# Nanobody mutations against a Clostridium DUF3006 protein

The target was a DUF3006 domain-containing protein from Clostridium.

Target sequence: MKATIIKFEGICAICKTEDLSVIAIRKVNLPIEALEGDLLNIDTDTITIENKSIESPSDFKNDISLNLW

Starting nanobody, numbered sequentially along the chain: QVQLQESGGGLVQPGGSLRLSCAASGFTISDYDMGWFRQAPGKEREFVAASYKRLRSTNYADSVKGRFTISTDNAKNTVYLQMNSLNSGDTAVYYCAARRLEPLYERKNGPADYWGQGTQVTVSS

The two are predicted to dock like this:
């Protein structure tokens, strides 16, 4: 599964998946170099940074709907 | 065969209390995030409460904070919703939901893996 880091909140990174789901990843489970805008590759027991590219600065708008769940 | 079965709904006066139960079978609730949702007639289903197993925390919709309490009993494989100070806005069908824990992340939105059939709560006005 692939996901982009949208922002950091507390002990977690908030990420958006390719299918537009929202996930939280505890920072301890991230590669130490992970930053906002990084594309992650998430497997069953590993998380790696696939790309550190940003297509556009404006793509980081907080327009995603975060549901309580 | 997986099943979530809600019970404890009914008719209650404003200011009253109810406790909903959701008994799970076919899976162990200790391996799942458990939650409650509700749907009033003509409205979309809304989040009410969640118990996050990995984070050892709970979350509530703003409209129910301080009035509702989610809890679990792993020995009975059951999740509860204690509802106090009920008002007419709480009238809805209440659904129990279960979401599989993922090893490295927590889902913040998206569908639950299992849903109950729902139990009706009606607060008379």
């Amino acid at each position: 599964m692939k996901a982009t880091i949208i922002k950091f909140e507390g002990i977690c990174a908030i990420c958006k998946t390719e299918d537009l789901s929202v996930i939280a990843i505890r920072k301890v489970n991230l590669p130490i170099e992970a930053l906002e805008g990084d594309l992650l590759n998430i497997d069953t027991d590993t998380i790696t940074i696939e790309n550190k590219s940003i297509e556009s600065p404006s793509d980081f708008k907080n327009d995603i709907s975060l549901n309580l769940w | 065969q997986v099943q979530l079965q809600e019970s404890g709904g009914g008719l209650v006066q404003p200011g009253g209390s109810l406790r909903l139960s959701c008994a799970a079978s076919g899976f162990t609730i200790s391996d799942y995030d458990m939650g409650w949702f509700r749907q009033a007639p003509g409205k979309e289903r809304e989040f009410v409460a969640a118990s996050y197993k990995r984070l050892r925390s709970t979350n509530y919709a703003d409209s129910v904070k301080g009035r509702f309490t989610i809890s679990t009993d792993n020995a009975k494989n059951t999740v509860y919703l204690q509802m106090n100070s009920l008002n007419s806005g709480d009238t809805a069908v209440y659904y129990c939901a279960a979401r599989r824990l993922e090893p490295l992340y927590e889902r913040k939105n998206g569908p639950a893996d299992y849903w109950g059939q729902g139990t009706q709560v009606t607060v008379s006005s």

All structures were computed models of the nanobody with its target, so every outcome was a prediction rather than a measurement.

## 1. Y105->K

Y105->K, in the binder's CDR3, was predicted to be harmful. It exchanged an aromatic ring for a flexible, charged chain. Neither the starting design nor the mutant could be placed reliably on the target, so no contact explained the difference. The starting design remained the template.

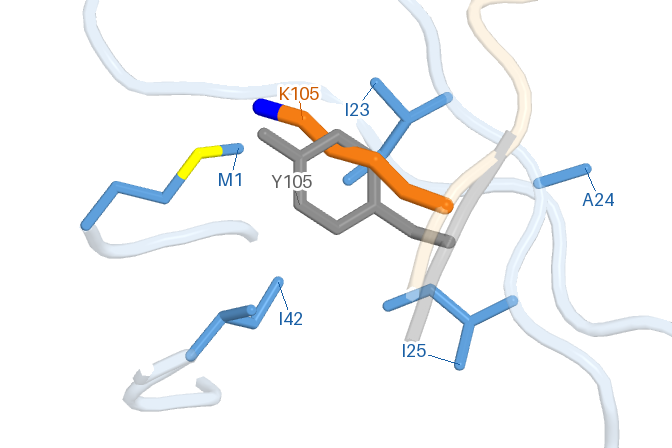
Y105->K near target M1, I23, A24, I25 and I42, with the old side chain in gray, the new one in orange and target residues in blue. Here and below, any dashes link polar atoms that lie close in one sampled model; only those that persist from model to model count as bonds in the text.

## 2. G35->A + Y105->R

Combining G35->A in CDR1 with Y105->R in CDR3 underperformed in silico. The binding mode was still uncertain, and the effects of the two mutations could not be separated. Both mutants with a positive charge at 105 had fared worse, which tentatively suggested a preference for tyrosine. The template was unchanged.

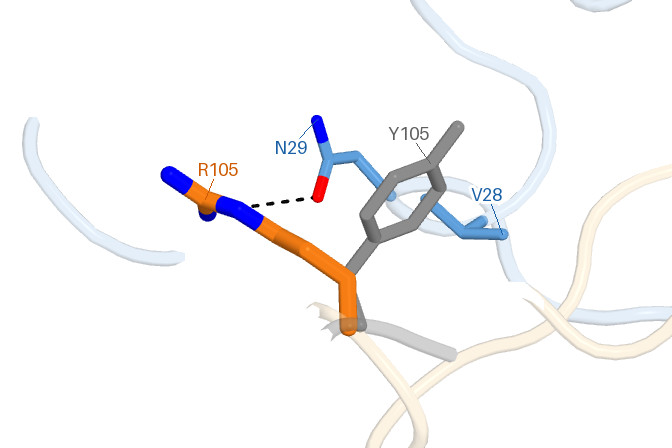
Y105->R near target V28 and N29, with the old binder laid onto the new pose.

## 3. K108->T

With K108->T in CDR3, the modelled interface improved. The binder now settled into a defined position, where T108 paired its backbone with that of target V22, made another hydrogen bond to the V22 backbone, and touched target V22, I23 and L66. A short, uncharged side chain probably suited this hydrophobic strand better than lysine did. The mutant became the template.

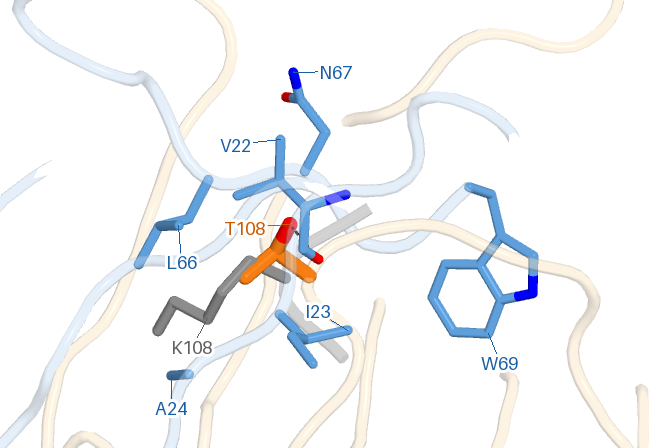
K108->T among target V22, I23, A24, L66, N67 and W69.

## 4. L55->K

The CDR2 mutation L55->K was expected to hurt. Leucine had rested against target C12 and A24, whereas the lysine mutant had no dependable placement. Bringing a charge to this small nonpolar patch may have cost more than this template could tolerate. L55 was retained.

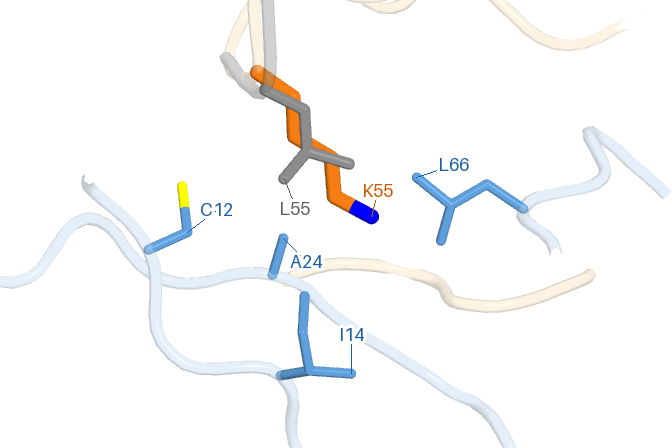
L55->K near target C12, I14, A24 and L66, with the mutant laid onto the template's pose.

## 5. A112->F

The modelled interaction got weaker with A112->F in CDR3. Alanine had been in contact with target W69, and with phenylalanine the arrangement of the complex became uncertain. A methyl group plausibly fitted beside the tryptophan where a whole ring could not. The mutation was dropped.

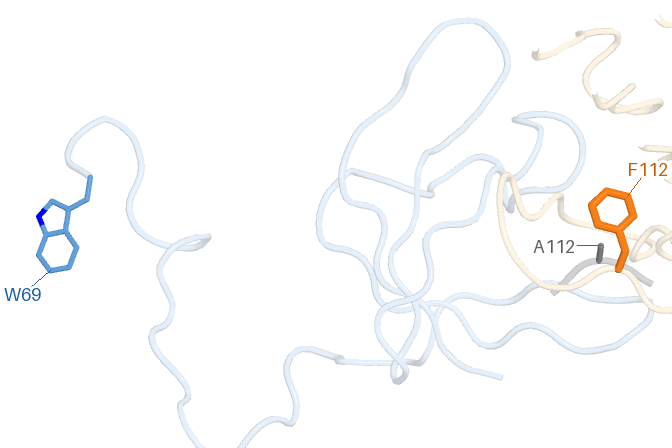
A112->F beside target W69.

## 6. R107->N

R107->N, also in CDR3, underperformed the template in silico. Arginine had only grazed target S21, V22 and I23, yet the mutant lost its well-defined binding mode. Such light contacts did not explain the result. R107 stayed.

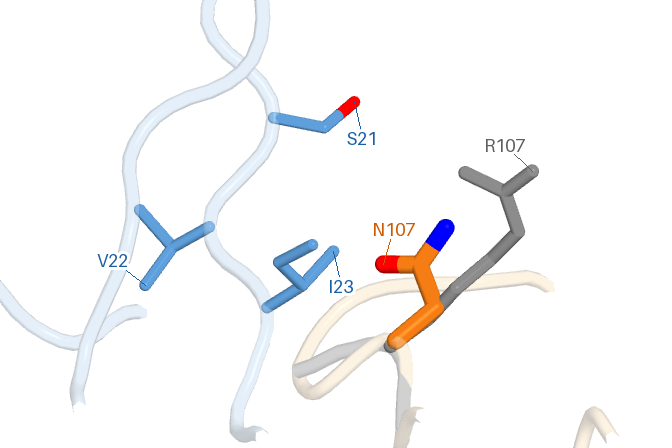
R107->N alongside target S21, V22 and I23.

## 7. R54->I

In CDR2, R54->I was predicted to be helpful. Arginine had engaged target R26 only through a hydrogen bond from the binder's backbone. Isoleucine kept that bond and added packing against target A24 and R26. Elsewhere, the backbone of binder K53 gained a hydrogen bond to R26, and binder N59 reached target N67.

Removing a positive charge near R26 and supplying a nonpolar surface may both have let the loop sit closer. The mutation was carried forward.

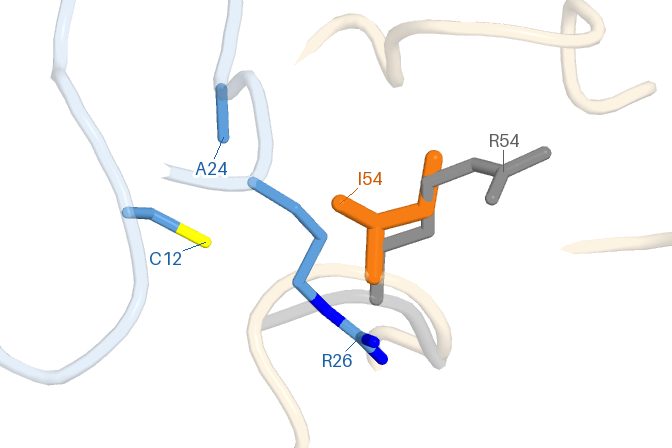
R54->I near target C12, A24 and R26.

## 8. N109->Y

The modelled interface deteriorated with N109->Y in CDR3. Asparagine had hydrogen-bonded to the backbone of target V22 and touched target L68, while tyrosine lay against target S21 instead. Binder K53 and I54 also lost their backbone bonds to target R26, and binder A50 lost contact with target W69. The small amide seemed to help align the binder in a way the bulky ring could not. The template kept N109.

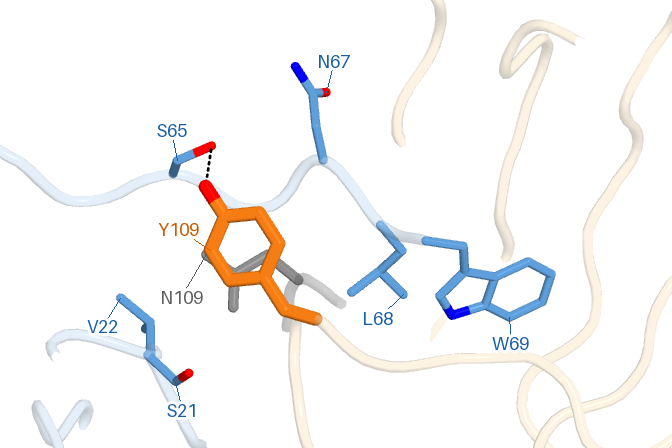
N109->Y among target S21, V22, S65, N67, L68 and W69.

## 9. D33->N + L55->K

The mutant carrying D33->N in CDR1 and L55->K in CDR2 outperformed the template in silico. D33 had packed against target W69, which N33 only brushed, and K55 kept leucine's contacts with target C12 and A24. Around W69, binder F47 gained packing, and binder R99 and G110 gained hydrogen bonds. Binder Y52 and T108 lost their contacts with target L66, as did binder N59 with target N67.

L55->K alone had been unfavorable in an earlier template. The benefit here might have come from neutralizing D33, or lysine might have become acceptable once the neighboring R54 was gone. Neither mutation could be credited alone, and both entered the template.

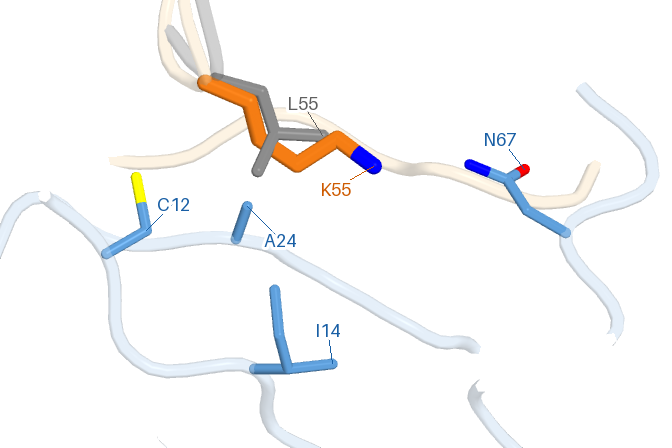
L55->K near target C12, I14, A24 and N67.

## 10. G35->L

G35->L in CDR1 was predicted to be harmless, with no clear gain. Glycine had been at the fringe of target W69, and leucine made no consistent target contact. Binder A50 lost its packing with W69, and binder R99 and G110 lost their hydrogen bonds to it, which suggested that these particular contacts were dispensable. The template retained G35.

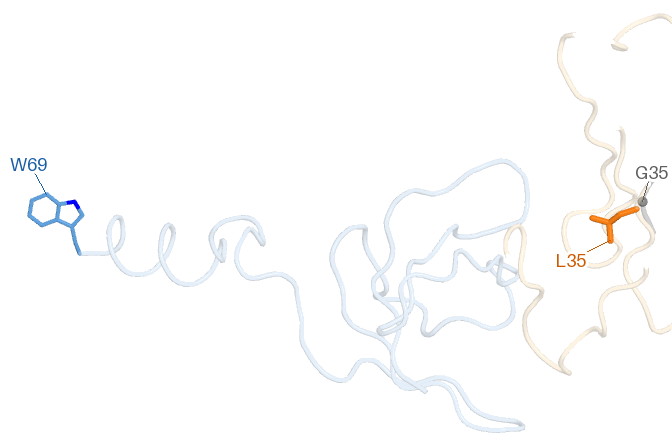
G35->L near target W69.

## 11. R99->F

R99->F in CDR3 was expected to hurt badly. Arginine had both lain against target W69 and hydrogen-bonded to its backbone, and the mutant could no longer be positioned with confidence. W69 ended the modelled target chain, so a long, positive side chain may have suited both its ring and its terminal carboxylate. Phenylalanine offered neither a charge nor a side-chain donor. R99 was kept.

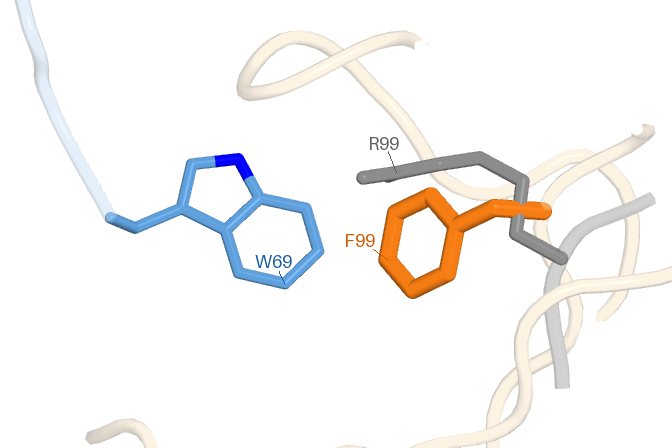
R99->F beside target W69.

## 12. A50->R

With A50->R in CDR2, the modelled interaction got weaker. Arginine preserved alanine's contact with target W69 and added a hydrogen bond to its backbone. However, binder F47 lost its packing with W69, and binder R99 and G110 lost their hydrogen bonds to it. The larger residue probably gained its bond by disturbing the fit around the tryptophan. The mutation was not adopted.

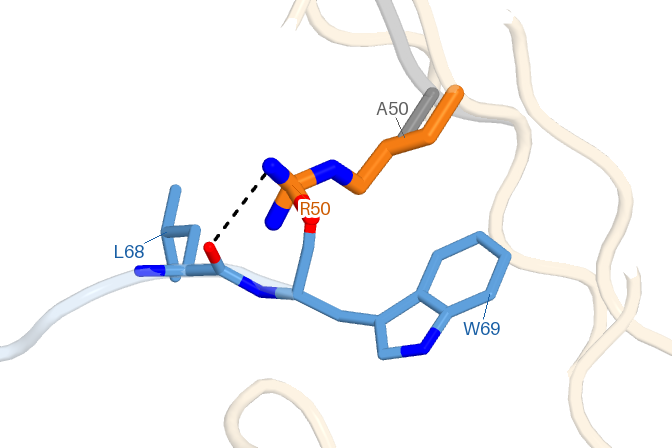
A50->R next to target L68 and W69.

## 13. T108->L

The CDR3 mutation T108->L was expected to help. Threonine had paired its backbone with target V22 and W69 and made an additional hydrogen bond to V22. Of these bonds, leucine kept only the backbone pairing with V22, but it nestled against target I14, V22, I23 and A24. Binder R99 also lost its hydrogen bond to W69.

Covering the hydrophobic face of the strands apparently outweighed the lost polar contacts. This mutant became the template.

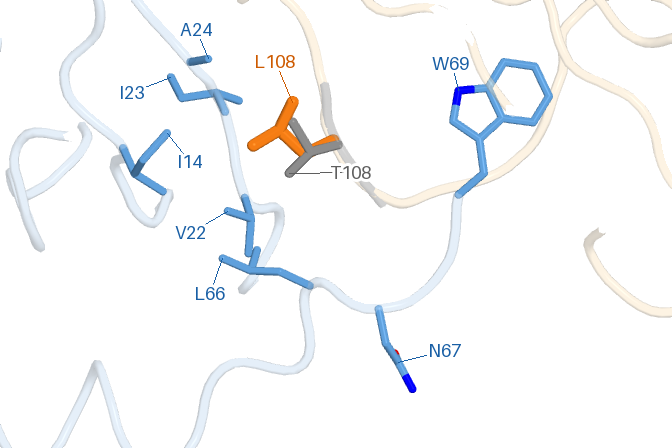
T108->L among target I14, V22, I23, A24, L66, N67 and W69.

## 14. E106->S

The modelled interface deteriorated sharply with E106->S in CDR3. Glutamate had formed a backbone-to-backbone hydrogen bond with target A24, and the serine mutant had no reliable binding mode. Serine could in principle make the same bond, so that contact did not explain the loss. An effect on loop shape or charge balance was possible. E106 remained in the template.

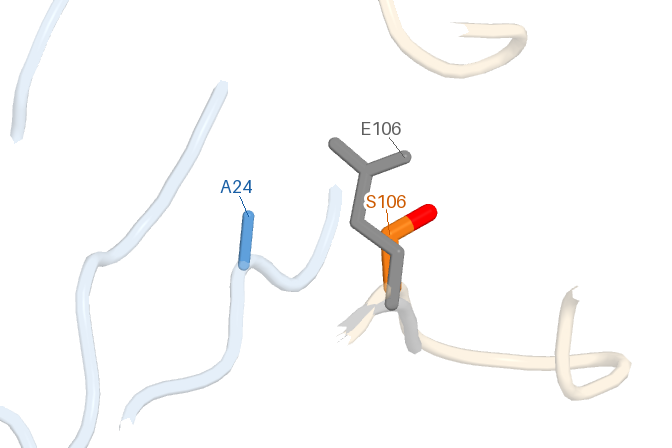
E106->S beside target A24.

## 15. I54->V

I54->V in CDR2 left the modelled interaction about as strong as before. Valine kept both the backbone hydrogen bond and the packing with target R26, although binder A50 lost contact with target W69. Either branched nonpolar residue seemed adequate here. The template kept I54.

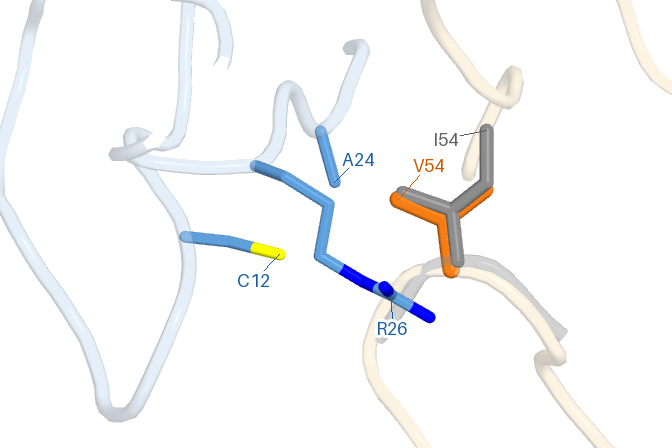
I54->V near target C12, A24 and R26.

## 16. R56->E

The CDR2 charge reversal R56->E was predicted to be neutral. Both side chains touched target I11, and glutamate formed a salt bridge with target R26, where arginine had placed a like charge nearby. The cost of stripping water from the charged pair may have offset its attraction. The template was left as it was.

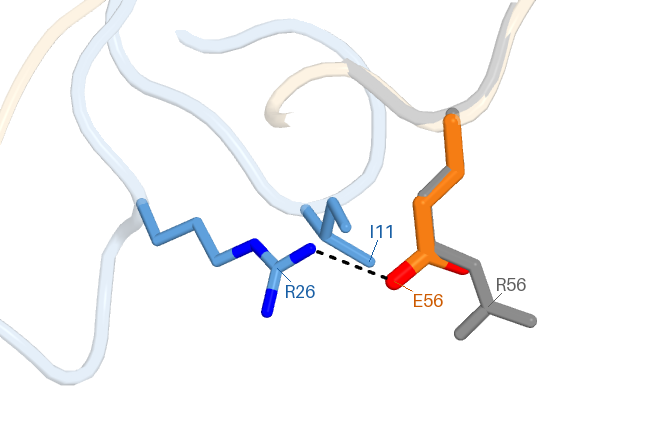
R56->E near target I11 and R26.

## The final design and what the predictions favor

The best design was mutant 13, carrying D33->N + R54->I + L55->K + K108->L relative to the start. It far outperformed the starting nanobody in silico, and its interface was modelled with confidence.

Final sequence: QVQLQESGGGLVQPGGSLRLSCAASGFTISDYNMGWFRQAPGKEREFVAASYKIKRSTNYADSVKGRFTISTDNAKNTVYLQMNSLNSGDTAVYYCAARRLEPLYERLNGPADYWGQGTQVTVSS

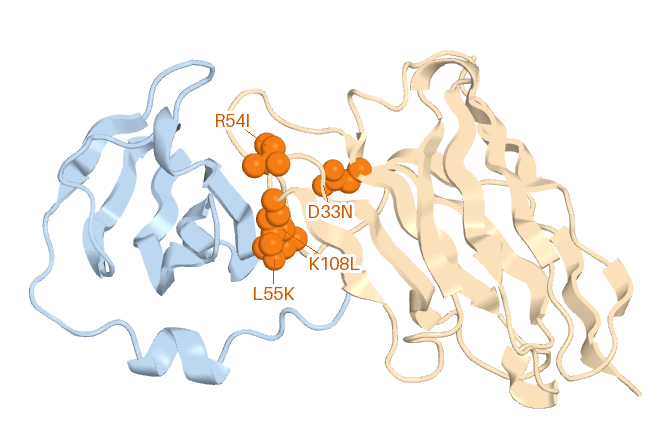
The whole final complex, with the target in pale blue, the binder in pale orange and the side chains that differ from the start as orange spheres.

The predictions favor a CDR3 that runs along the target's V22 to A24 strand, held by the backbones of binder E106 and L108 and a hydrogen bond from N109. Position 108 does best with a hydrophobic side chain, leucine ahead of threonine and threonine ahead of lysine. Binder Y105 extends the contact to target M1, I23 and I42, and binder L104 to target N29 and D45 through I47. E106 and R107 are worth keeping, although their contacts do not show why.

Near target R26, the models favor backbone hydrogen bonds from binder positions 53 and 54, with isoleucine or valine at 54. A salt bridge from position 56 brings no evident gain, and lysine at 55 appears to depend on its context.

Target W69 is enclosed by binder F37, F47, A50 and R99. Here the predictions favor preserving the framework aromatics, arginine at 99 and small residues at 50 and 112. They argue against crowding that tryptophan, putting a bulky ring at 109 or, less certainly, replacing Y105 with a positive charge.